Student: The target is subunit Rpo11 of the DNA-directed RNA polymerase of Halorubrum lacusprofundi: MELRVIEKTDTELRIEIAGEDHTFMNVLKGVLLETDDVAAATYDMNPEQSGGQTEPVLTVKSESGDPLDVLAEGAESITDRTGALRDAVKAA

The starting binder is an antibody Fv, numbered sequentially along each chain: VH: QVQLVQSGAEVKKPGASVKVSCKASGYNFDEYLMHWVRQAPGQGLEWMGRINPAIGLTKYAPRLQDRVTMTRDTSTSTVYMELSSLRSEDTAVYYCARLHYGEDDYWGQGTTVTVSS VL: DVVMTQSPLSLPVTLGQPASISCKSSQSLVDSSGKTYLNWFQQRPGQSPRRLIYWNNKRQSGVPDRFSGSGSGTDFTLKISRVEAEDVGVYYCMQSRQKPYTFGQGTRLEIK

Predicted structure:
């Protein structure tokens, strides 16, 4: 996975996430929207452009926090969910 | 232009509930969090909670968590705050606010709720 | 809950003179990225509050540059370099480091 920041403000991040597919991007969007400080999250598998394919682009709008920290929190949430599934399987 | 327009003043008896509306216009409703803040007469500000209109996810101040409910209607771009089991201490002006950092703040005009026996 | 303590609670100021308002938090407002979650609000008489400062020292759009925020960790100051008649009102600090968000008691600024 390779990351490339396209735009970053105090509260908005537009970032390219190379090598990921629709399934991963949709999961990431979902966990970000459940994050306390996130106002908006969207992704585009084929960002608007003339003539070529590019990597998926994620847009995150945080209310007050650094959107890179918010993205990292979202990634940690995915880790926590897979851990919760593992723990539930162990208890069954 | 961005506007937040709240429902009118309410007078309630102790033990009742109140539901205040806040209609948003002039921006993409589901792209910003919406907060509720109240101010008792002659007192400071108290944060009550917030809602993410995109998914309806809420976070409440723990002191109010058992009595407050925040909802939204995306078709009318409206958020609601309902406070139950009202007490005289709940007499206040209730504000909705969009407080996105680095952009302008927008506050509703306030809704006066009076709780009297 | 994080307790926010303001001083003074009443601040009479002569037009054109500086004003300074102190705010102390019961816990650090700095996160792991170094961002400080301290805000300053102004409430003019009969109006809704508005935010002047976020992240300790960042001015909201449209806020005059005579307003500035400073401080670190738990001790913060709002300064008005030259008080104007329109600055009359109540000023609140607020922390947004953790829920619930909490406000200071307010400082009433008046022209004497």
């Amino acid at each position: 996975m390779e990351l490339r920041v396209i735009e970053k403000t105090d509260t908005e991040l537009r970032i390219e996430i190379a090598g990921e597919d629709h399934t991963f991007m949709n999961v990431l969007k979902g966990v970000l929207l459940e994050t306390d400080d996130v106002a908006a999250a969207t992704y585009d598998m084929n960002p608007e452009q003339s003539g070529g394919q590019t990597e998926p682009v994620l847009t995150v709008k945080s209310e007050s926090g650094d959107p890179l920290d918010v993205l990292a929190e979202g990634a940690e949430s995915i880790t926590d969910r897979t851990g919760a599934l593992r723990d539930a399987v162990k208890a069954a | 232009q961005v506007q937040l327009v709240q429902s009118g003043a309410e007078v309630k008896k102790p033990g009742a509930s109140v539901k205040v509306s806040c209609k948003a216009s002039g921006y993409n409703f589901d792209e910003y969090l919406m907060h509720w803040v109240r101010q008792a007469p002659g007192q400071g500000l108290e944060w009550m909670g917030r809602i993410n209109p995109a998914i309806g996810l809420t976070k409440y101040a723990p002191r109010l968590q058992d009595r407050v409910t925040m909802t939204r209607d995306t078709s009318t771009s409206t958020v609601y705050m309902e406070l139950s089991s009202l007490r005289s201490e709940d007499t206040a002006v209730y504000y909705c606010a969009r407080l996105h950092y680095g952009e302008d703040d927008y506050w509703g005009q306030g809704t006066t709720v009076t709780v009297s026996s | 809950d994080v307790v926010m303590t303001q001083s003074p609670l009443s601040l009479p100021v002569t037009l054109g003179q500086p004003a300074s308002i102190s705010c102390k938090s019961s816990q650090s407002l700095v996160d792991s990225s170094g961002k400080t979650y301290l805000n300053w609000f102004q409430q003019r008489p009969g109006q809704s509050p508005r935010r002047l400062i976020y992240w300790n020292n960042k001015r909201q759009s449209g806020v005059p540059d005579r307003f500035s925020g400073s401080g670190s960790g738990t001790d913060f100051t709002l300064k008005i370099s030259r008080v104007e008649a329109e600055d009359v009102g109540v000023y609140y600090c607020m922390q947004s480091r953790q829920k619930p968000y909490t406000f200071g008691q307010g400082t009433r600024l008046e022209i004497k």

Where do they meet?

Tutor: All structures and binding effects here are predicted; none are measured. The site is largely acidic. The heavy chain covers target L33 to A40 and K61 to S64, and reaches T11. The light chain meets target D10, T11, D36, S64 to D66, and D69.

Student: Heavy-chain H100 hydrogen-bonds to target T11 and the S62 backbone, and rests against K61 and E63. Would you keep the H100L candidate or drop it?

Tutor: Drop it; predicted binding suffers greatly. No reliable pose emerges. Leucine cannot make those hydrogen bonds, but its shape or greasiness could equally be the trouble.

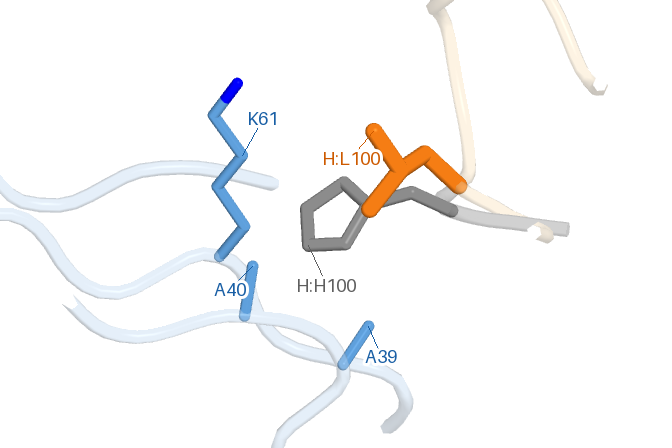
Heavy-chain H100L, with the old binder overlaid on the new pose, the old side chain gray, the new orange, and target A39, A40 and K61 blue. The close-ups each come from a single predicted structure, whose polar contacts are dashed; the discussion ignores those that don't recur across predictions.

Student: Heavy-chain I55 touches target L33 and E34, heavy-chain L99 grazes E63, and light-chain K35 lies against D66. Can heavy-chain I55F and L99N with light-chain K35R be regarded as beneficial?

Tutor: No, they are predicted to be very detrimental together. The binder cannot be placed with confidence, so contacts cannot identify the substitution responsible.

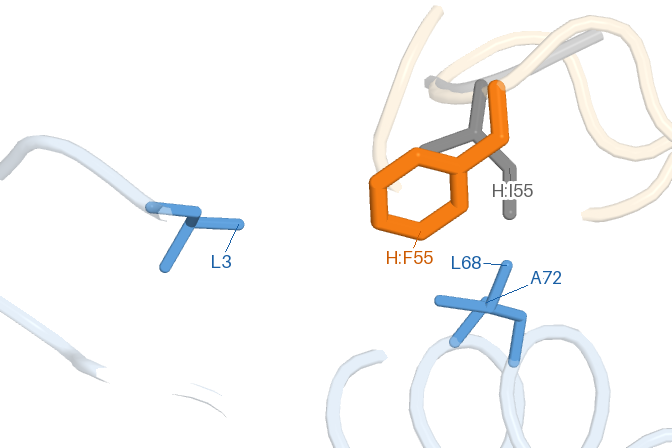
Heavy-chain I55F, with the old binder overlaid on the new pose, and target L3, L68 and A72.

Student: Heavy-chain L33 sits against target A39 and E63. Is my colleague right that L33N binds more poorly than the current lead, still the starting design?

Tutor: No, predicted binding is comparable, so the lead stays. Asparagine hydrogen-bonds to target E63 but gives up A39, perhaps an even trade.

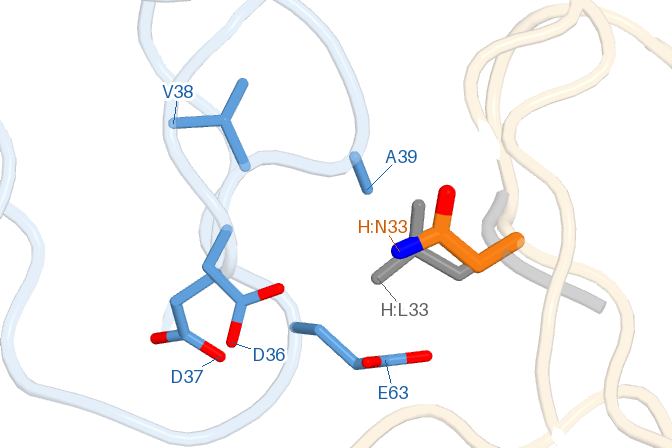
Heavy-chain L33N with target A39 and E63.

Student: Heavy-chain N52 bonds to the target V38 backbone, heavy-chain H100 to T11 and S62, and light-chain K99 forms a salt bridge with D36. Would ordering heavy-chain N52I and H100R with light-chain K99H give me a better binder?

Tutor: No, a far worse one is predicted. Arginine gains a salt bridge with target E12, but the isoleucine and new histidine hardly reach the target, and heavy-chain R50 loses its bonds to D36. The weakened hold around target D36 and V38 may outweigh the gain.

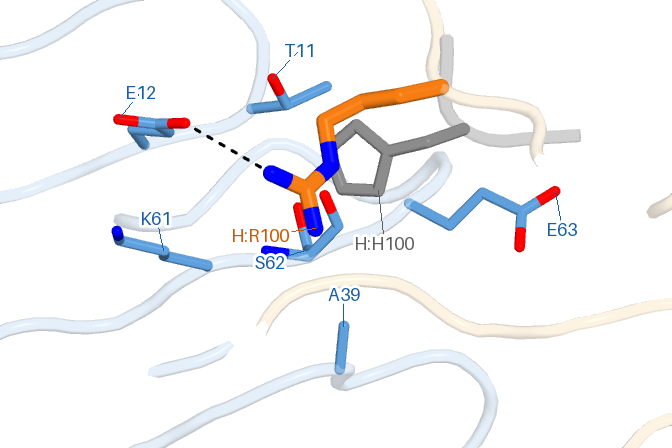
Heavy-chain H100R with target T11, E12, S62 and E63.

Student: Light-chain K35, in CDR-L1, leans on target D66. Would you keep or drop K35R alone?

Tutor: Keep it; modelled binding improves, making this the current lead. Arginine still touches target D66 and adds hydrogen bonds to the backbone of D10, S64 and G65. Its broad guanidinium group probably spans the two loops better than lysine's single amine.

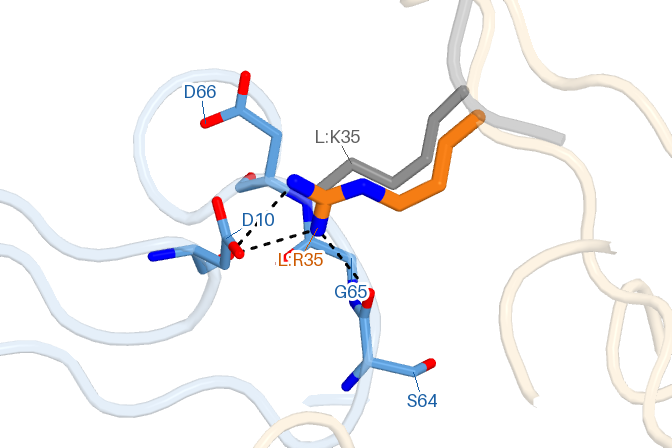
Light-chain K35R with target D10, S64, G65 and D66.

Student: Heavy-chain L57 touches target E34, while heavy-chain Y101 contacts E63 and S64 and bonds to E63 backbone to backbone. Is L57K with Y101G beneficial?

Tutor: No, the pair is computed to be inconsequential and is left behind. Lysine bonds to the target E34 backbone, and glycine keeps the E63 bond and adds one to T11. Main-chain bonds need no side chain, which may explain why the ring is dispensable.

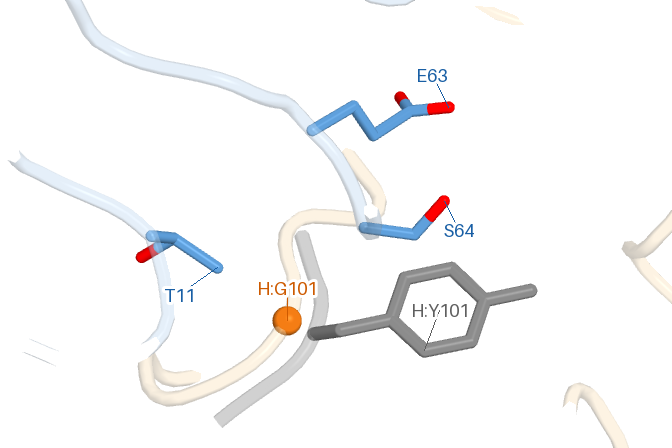
Heavy-chain Y101G with target T11, E63 and S64.

Student: Heavy-chain L33 contacts target A39 and E63, heavy-chain N52 bonds to V38, and heavy-chain Y101 meets E63 and S64. My colleague expects L33N, N52K and Y101Q together to weaken binding. Is that so?

Tutor: No, modelled binding is comparable, and the lead stands. Lysine bonds to the backbone of target L33, T35 and V38, asparagine bonds to E63, and glutamine keeps the main-chain bond there. Heavy-chain R50 loses its bond to the target D36 backbone, possibly offsetting the gains.

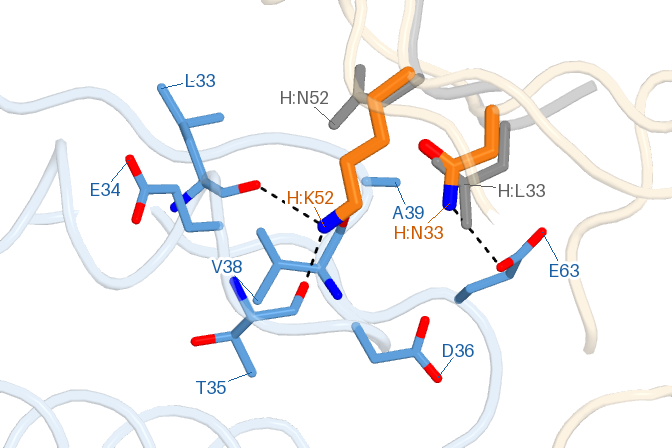
Heavy-chain N52K and L33N with target L33, T35, V38 and E63.

Student: Heavy-chain L99 grazes target E63, light-chain S33 now just brushes D69, and light-chain K99 pairs with D36. Would ordering heavy-chain L99H with light-chain S33E and K99H get me a better binder?

Tutor: No, a much worse one by prediction, with no dependable pose. Glutamate near target D69 could be repelled, and histidine would probably forfeit the D36 salt bridge, but neither effect is isolated.

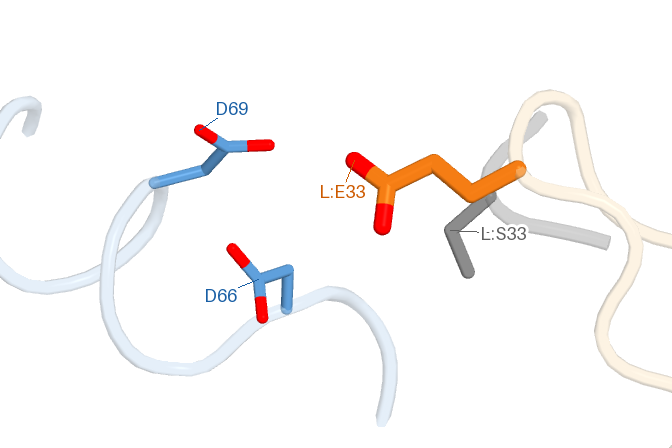
Light-chain S33E, with the old binder overlaid on the new pose, and target D66 and D69.

Student: Heavy-chain Y32 hydrogen-bonds to target K61. Keep Y32D or drop it?

Tutor: Either way; predicted binding hardly moves, and tyrosine stays. Aspartate makes only glancing contact, and the pose shifts. Heavy-chain E31 loses its salt bridge to target K61 but gains a backbone bond, while heavy-chain R50 switches its salt bridge from D36 to E63. These exchanges may roughly cancel.

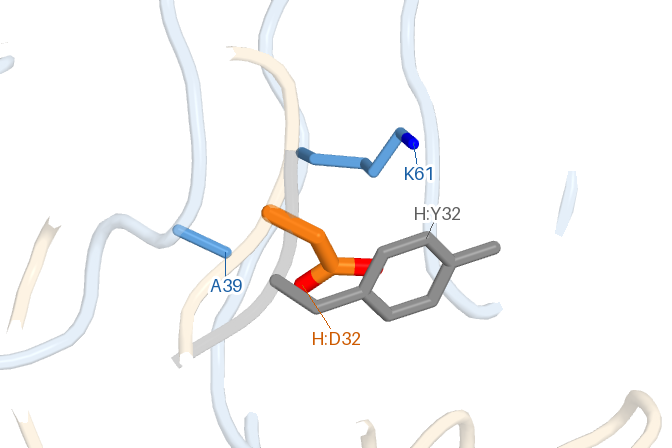
Heavy-chain Y32D with target A39 and K61.

Student: Heavy-chain H100 bonds to target T11 and S62, light-chain R35 to D10, S64 and G65, and light-chain Y37 touches S64. Can heavy-chain H100Y with light-chain R35I and Y37L be called beneficial?

Tutor: No, the prediction is detrimental. Tyrosine bonds to target T11 and leucine still touches S64, but isoleucine merely rests on D66. Losing arginine's bonds to the target backbone is a plausible cause, though the other substitutions may contribute.

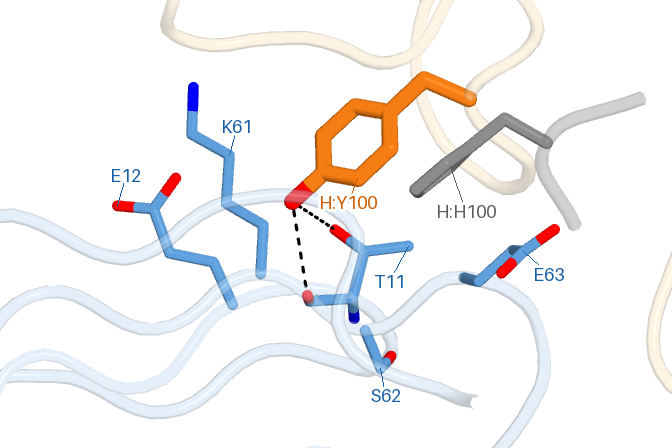
Heavy-chain H100Y with target T11 and K61.

Student: Heavy-chain N52, in CDR-H2, bonds to the target V38 backbone; light-chain N57 has no lasting contact. Would ordering heavy-chain N52K with light-chain N57S give me a better binder?

Tutor: Yes, a slightly better one is predicted, and it becomes the current lead. Lysine reaches the backbone of target L33, T35 and V38, at a helix end where exposed carbonyls typically suit a positive charge. Serine makes no stable contact, so lysine is the likelier contributor, although it brings no net gain in the earlier combination.

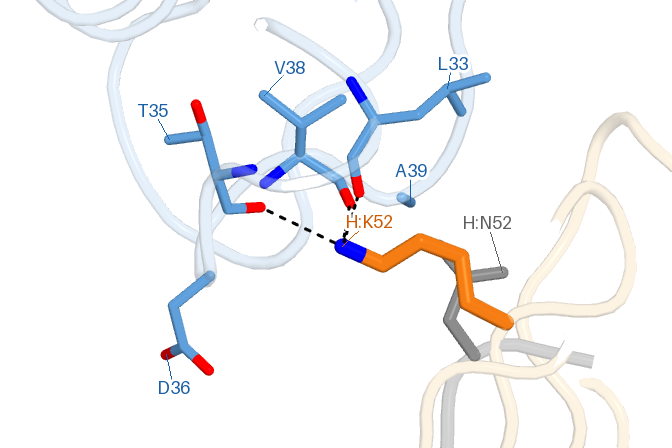
Heavy-chain N52K with target L33, T35 and V38.

Student: Heavy-chain K59 now pairs with target D36, light-chain K99 with D36 and E63, and light-chain R35 bonds to D10, S64 and G65. Would you keep heavy-chain K59H with light-chain R35K and K99R?

Tutor: Drop it; computed binding suffers. The histidine and new arginine still contact target D36, but their positions lose the salt bridges to it, as does heavy-chain R50. The new lysine misses target S64. Either loss could matter.

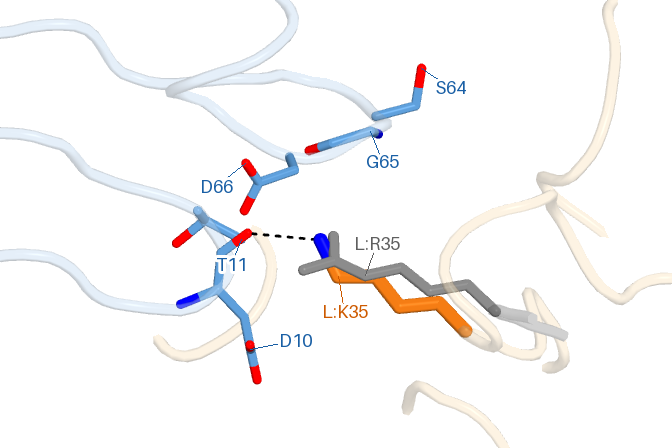
Light-chain R35K with target D10, S64 and G65.

Student: Heavy-chain K52 bonds to target L33, T35 and V38, light-chain Q98 has no persistent contact, and light-chain K99 bridges to D36 and E63. Is heavy-chain K52R with light-chain Q98S and K99Y beneficial?

Tutor: No, it is expected to be highly detrimental. Arginine reproduces lysine's bonds to the target backbone, whereas tyrosine lies against D36 with no charge to offer. That points toward light-chain K99Y without proving it.

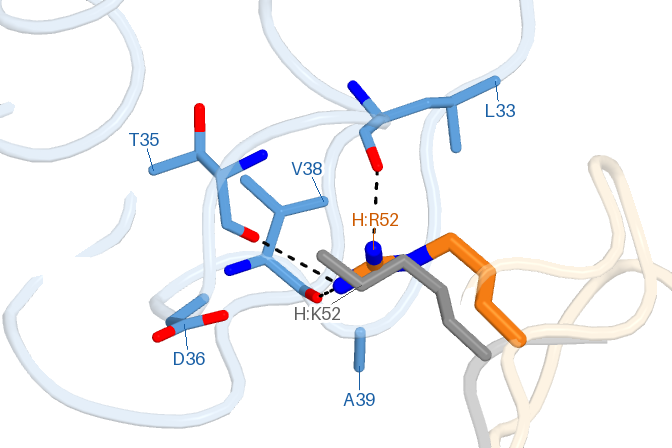
Heavy-chain K52R with target L33, T35 and V38.

Student: In the current lead, heavy-chain H100 bonds to target T11 and touches K61. My colleague thinks H100T binds more poorly. What is your opinion?

Tutor: Predicted binding is comparable, and histidine stays. Threonine only skims target K61, so histidine's contacts seem dispensable in this background. The contacts do not explain why leucine fares so differently in the starting design.

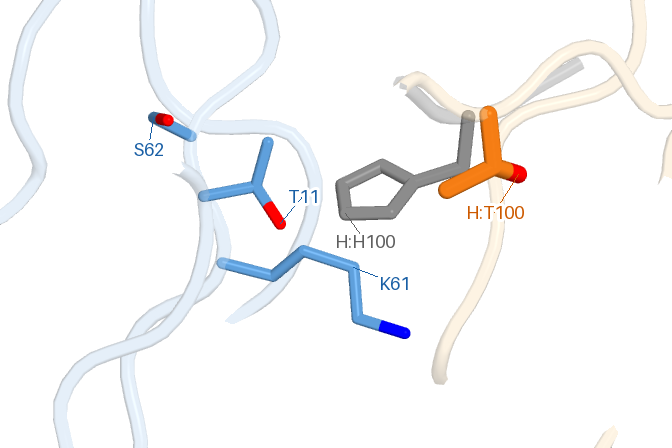
Heavy-chain H100T with target T11, K61 and S62.

Student: Heavy-chain L33 touches target A39 and E63, heavy-chain Y101 touches S64 and bonds through its backbone to T11, and light-chain Q60 has no regular contact. Would ordering heavy-chain L33N and Y101E with light-chain Q60G improve my binder?

Tutor: Yes, a better binder is predicted, and all three enter the current lead. Asparagine hydrogen-bonds to target E63 while retaining A39; the glutamate backbone and heavy-chain H35 also bond to E63. This polar network may explain the gain, though this candidate cannot apportion credit.

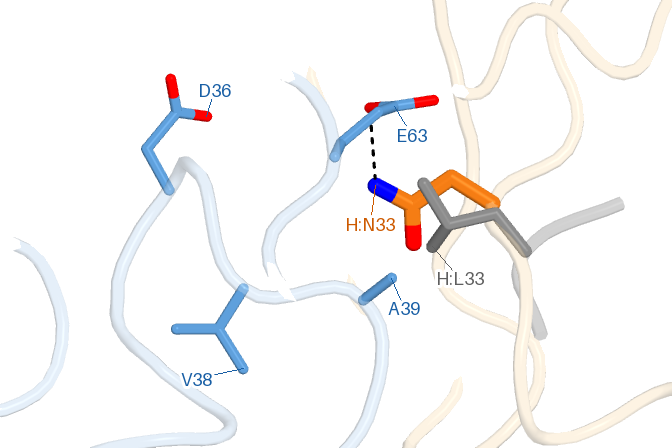
Heavy-chain L33N with target V38, A39 and E63.

Student: Heavy-chain K52 holds the backbone of target L33, T35 and V38, heavy-chain H100 contacts K61 to E63, and light-chain K99 pairs with D36. Keep or drop heavy-chain K52R and H100Y with light-chain K99Y?

Tutor: Drop it; modelled binding suffers badly, and no trustworthy pose remains. Replacing light-chain K99 again accompanies a loss, but the bulkier heavy-chain residues could also interfere.

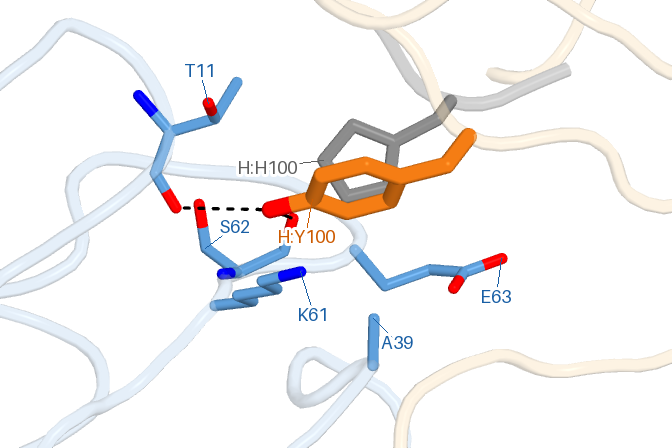
Heavy-chain H100Y with target T11, K61, S62 and E63.

Student: Heavy-chain E101 touches target S64 and shares a main-chain bond with E63. Can the reversal E101Y be regarded as beneficial?

Tutor: No, it is predicted to be detrimental. Tyrosine keeps both contacts, but heavy-chain N33 loses its bond to target E63 and its contact with A39. Glutamate therefore seems to help in this background, perhaps indirectly, since it forms no salt bridge with the target.

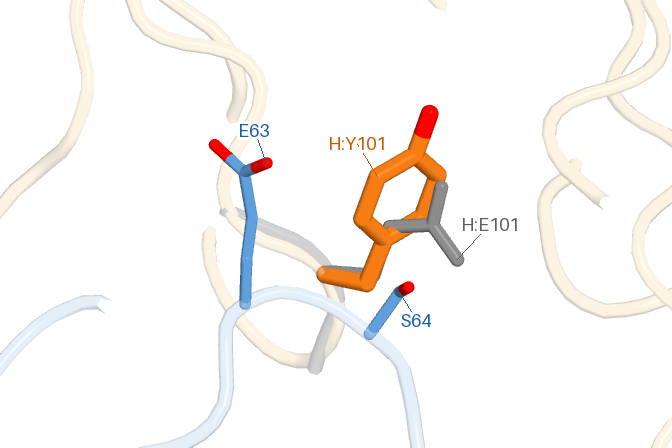
Heavy-chain E101Y with target E63 and S64.

Student: Which candidate ranks highest overall?

Tutor: The one with heavy-chain L33N, N52K and Y101E and light-chain K35R, N57S and Q60G. Its interface is confidently modelled, and its predicted binding is far better than the start's.

Its sequence is: VH: QVQLVQSGAEVKKPGASVKVSCKASGYNFDEYNMHWVRQAPGQGLEWMGRIKPAIGLTKYAPRLQDRVTMTRDTSTSTVYMELSSLRSEDTAVYYCARLHEGEDDYWGQGTTVTVSS VL: DVVMTQSPLSLPVTLGQPASISCKSSQSLVDSSGRTYLNWFQQRPGQSPRRLIYWNSKRGSGVPDRFSGSGSGTDFTLKISRVEAEDVGVYYCMQSRQKPYTFGQGTRLEIK

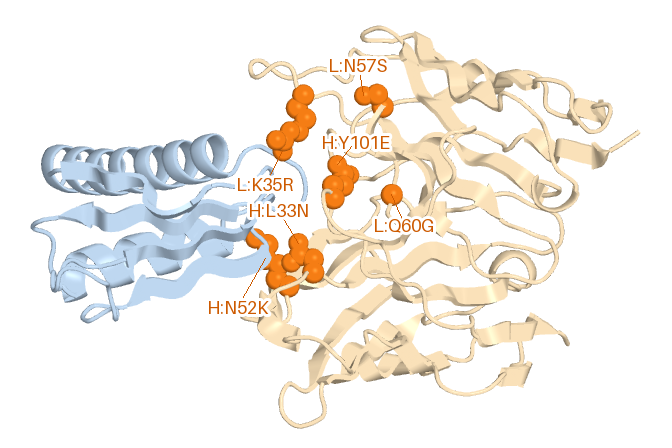
The final complex, with the target pale blue, the binder pale orange and side chains that differ from the start as orange spheres.

Student: What does this target want from a binder?

Tutor: The predictions favor positive side chains that donate hydrogen bonds to its backbone. The clearest is light-chain R35, linking target D10, S64 and G65; heavy-chain K52, at target L33, T35 and V38, has weaker support. They also favor salt bridges to target D36 from heavy-chain R50 and light-chain K99, and polar partners for E63 in heavy-chain N33, H35 and the E101 backbone, with glutamate preferred over tyrosine there.

Around these, heavy-chain E31 and Y32 meet target K61, heavy-chain I55 and L57 cover L33 and E34, and light-chain W55 lies on D10 and T11, though none is shown to be essential.

The predictions argue against leucine at heavy-chain 100, where threonine is tolerated and arginine and tyrosine appear only in losing combinations. They also discourage giving up light-chain R35 or K99: every candidate that does so ranks lower, although always alongside other substitutions.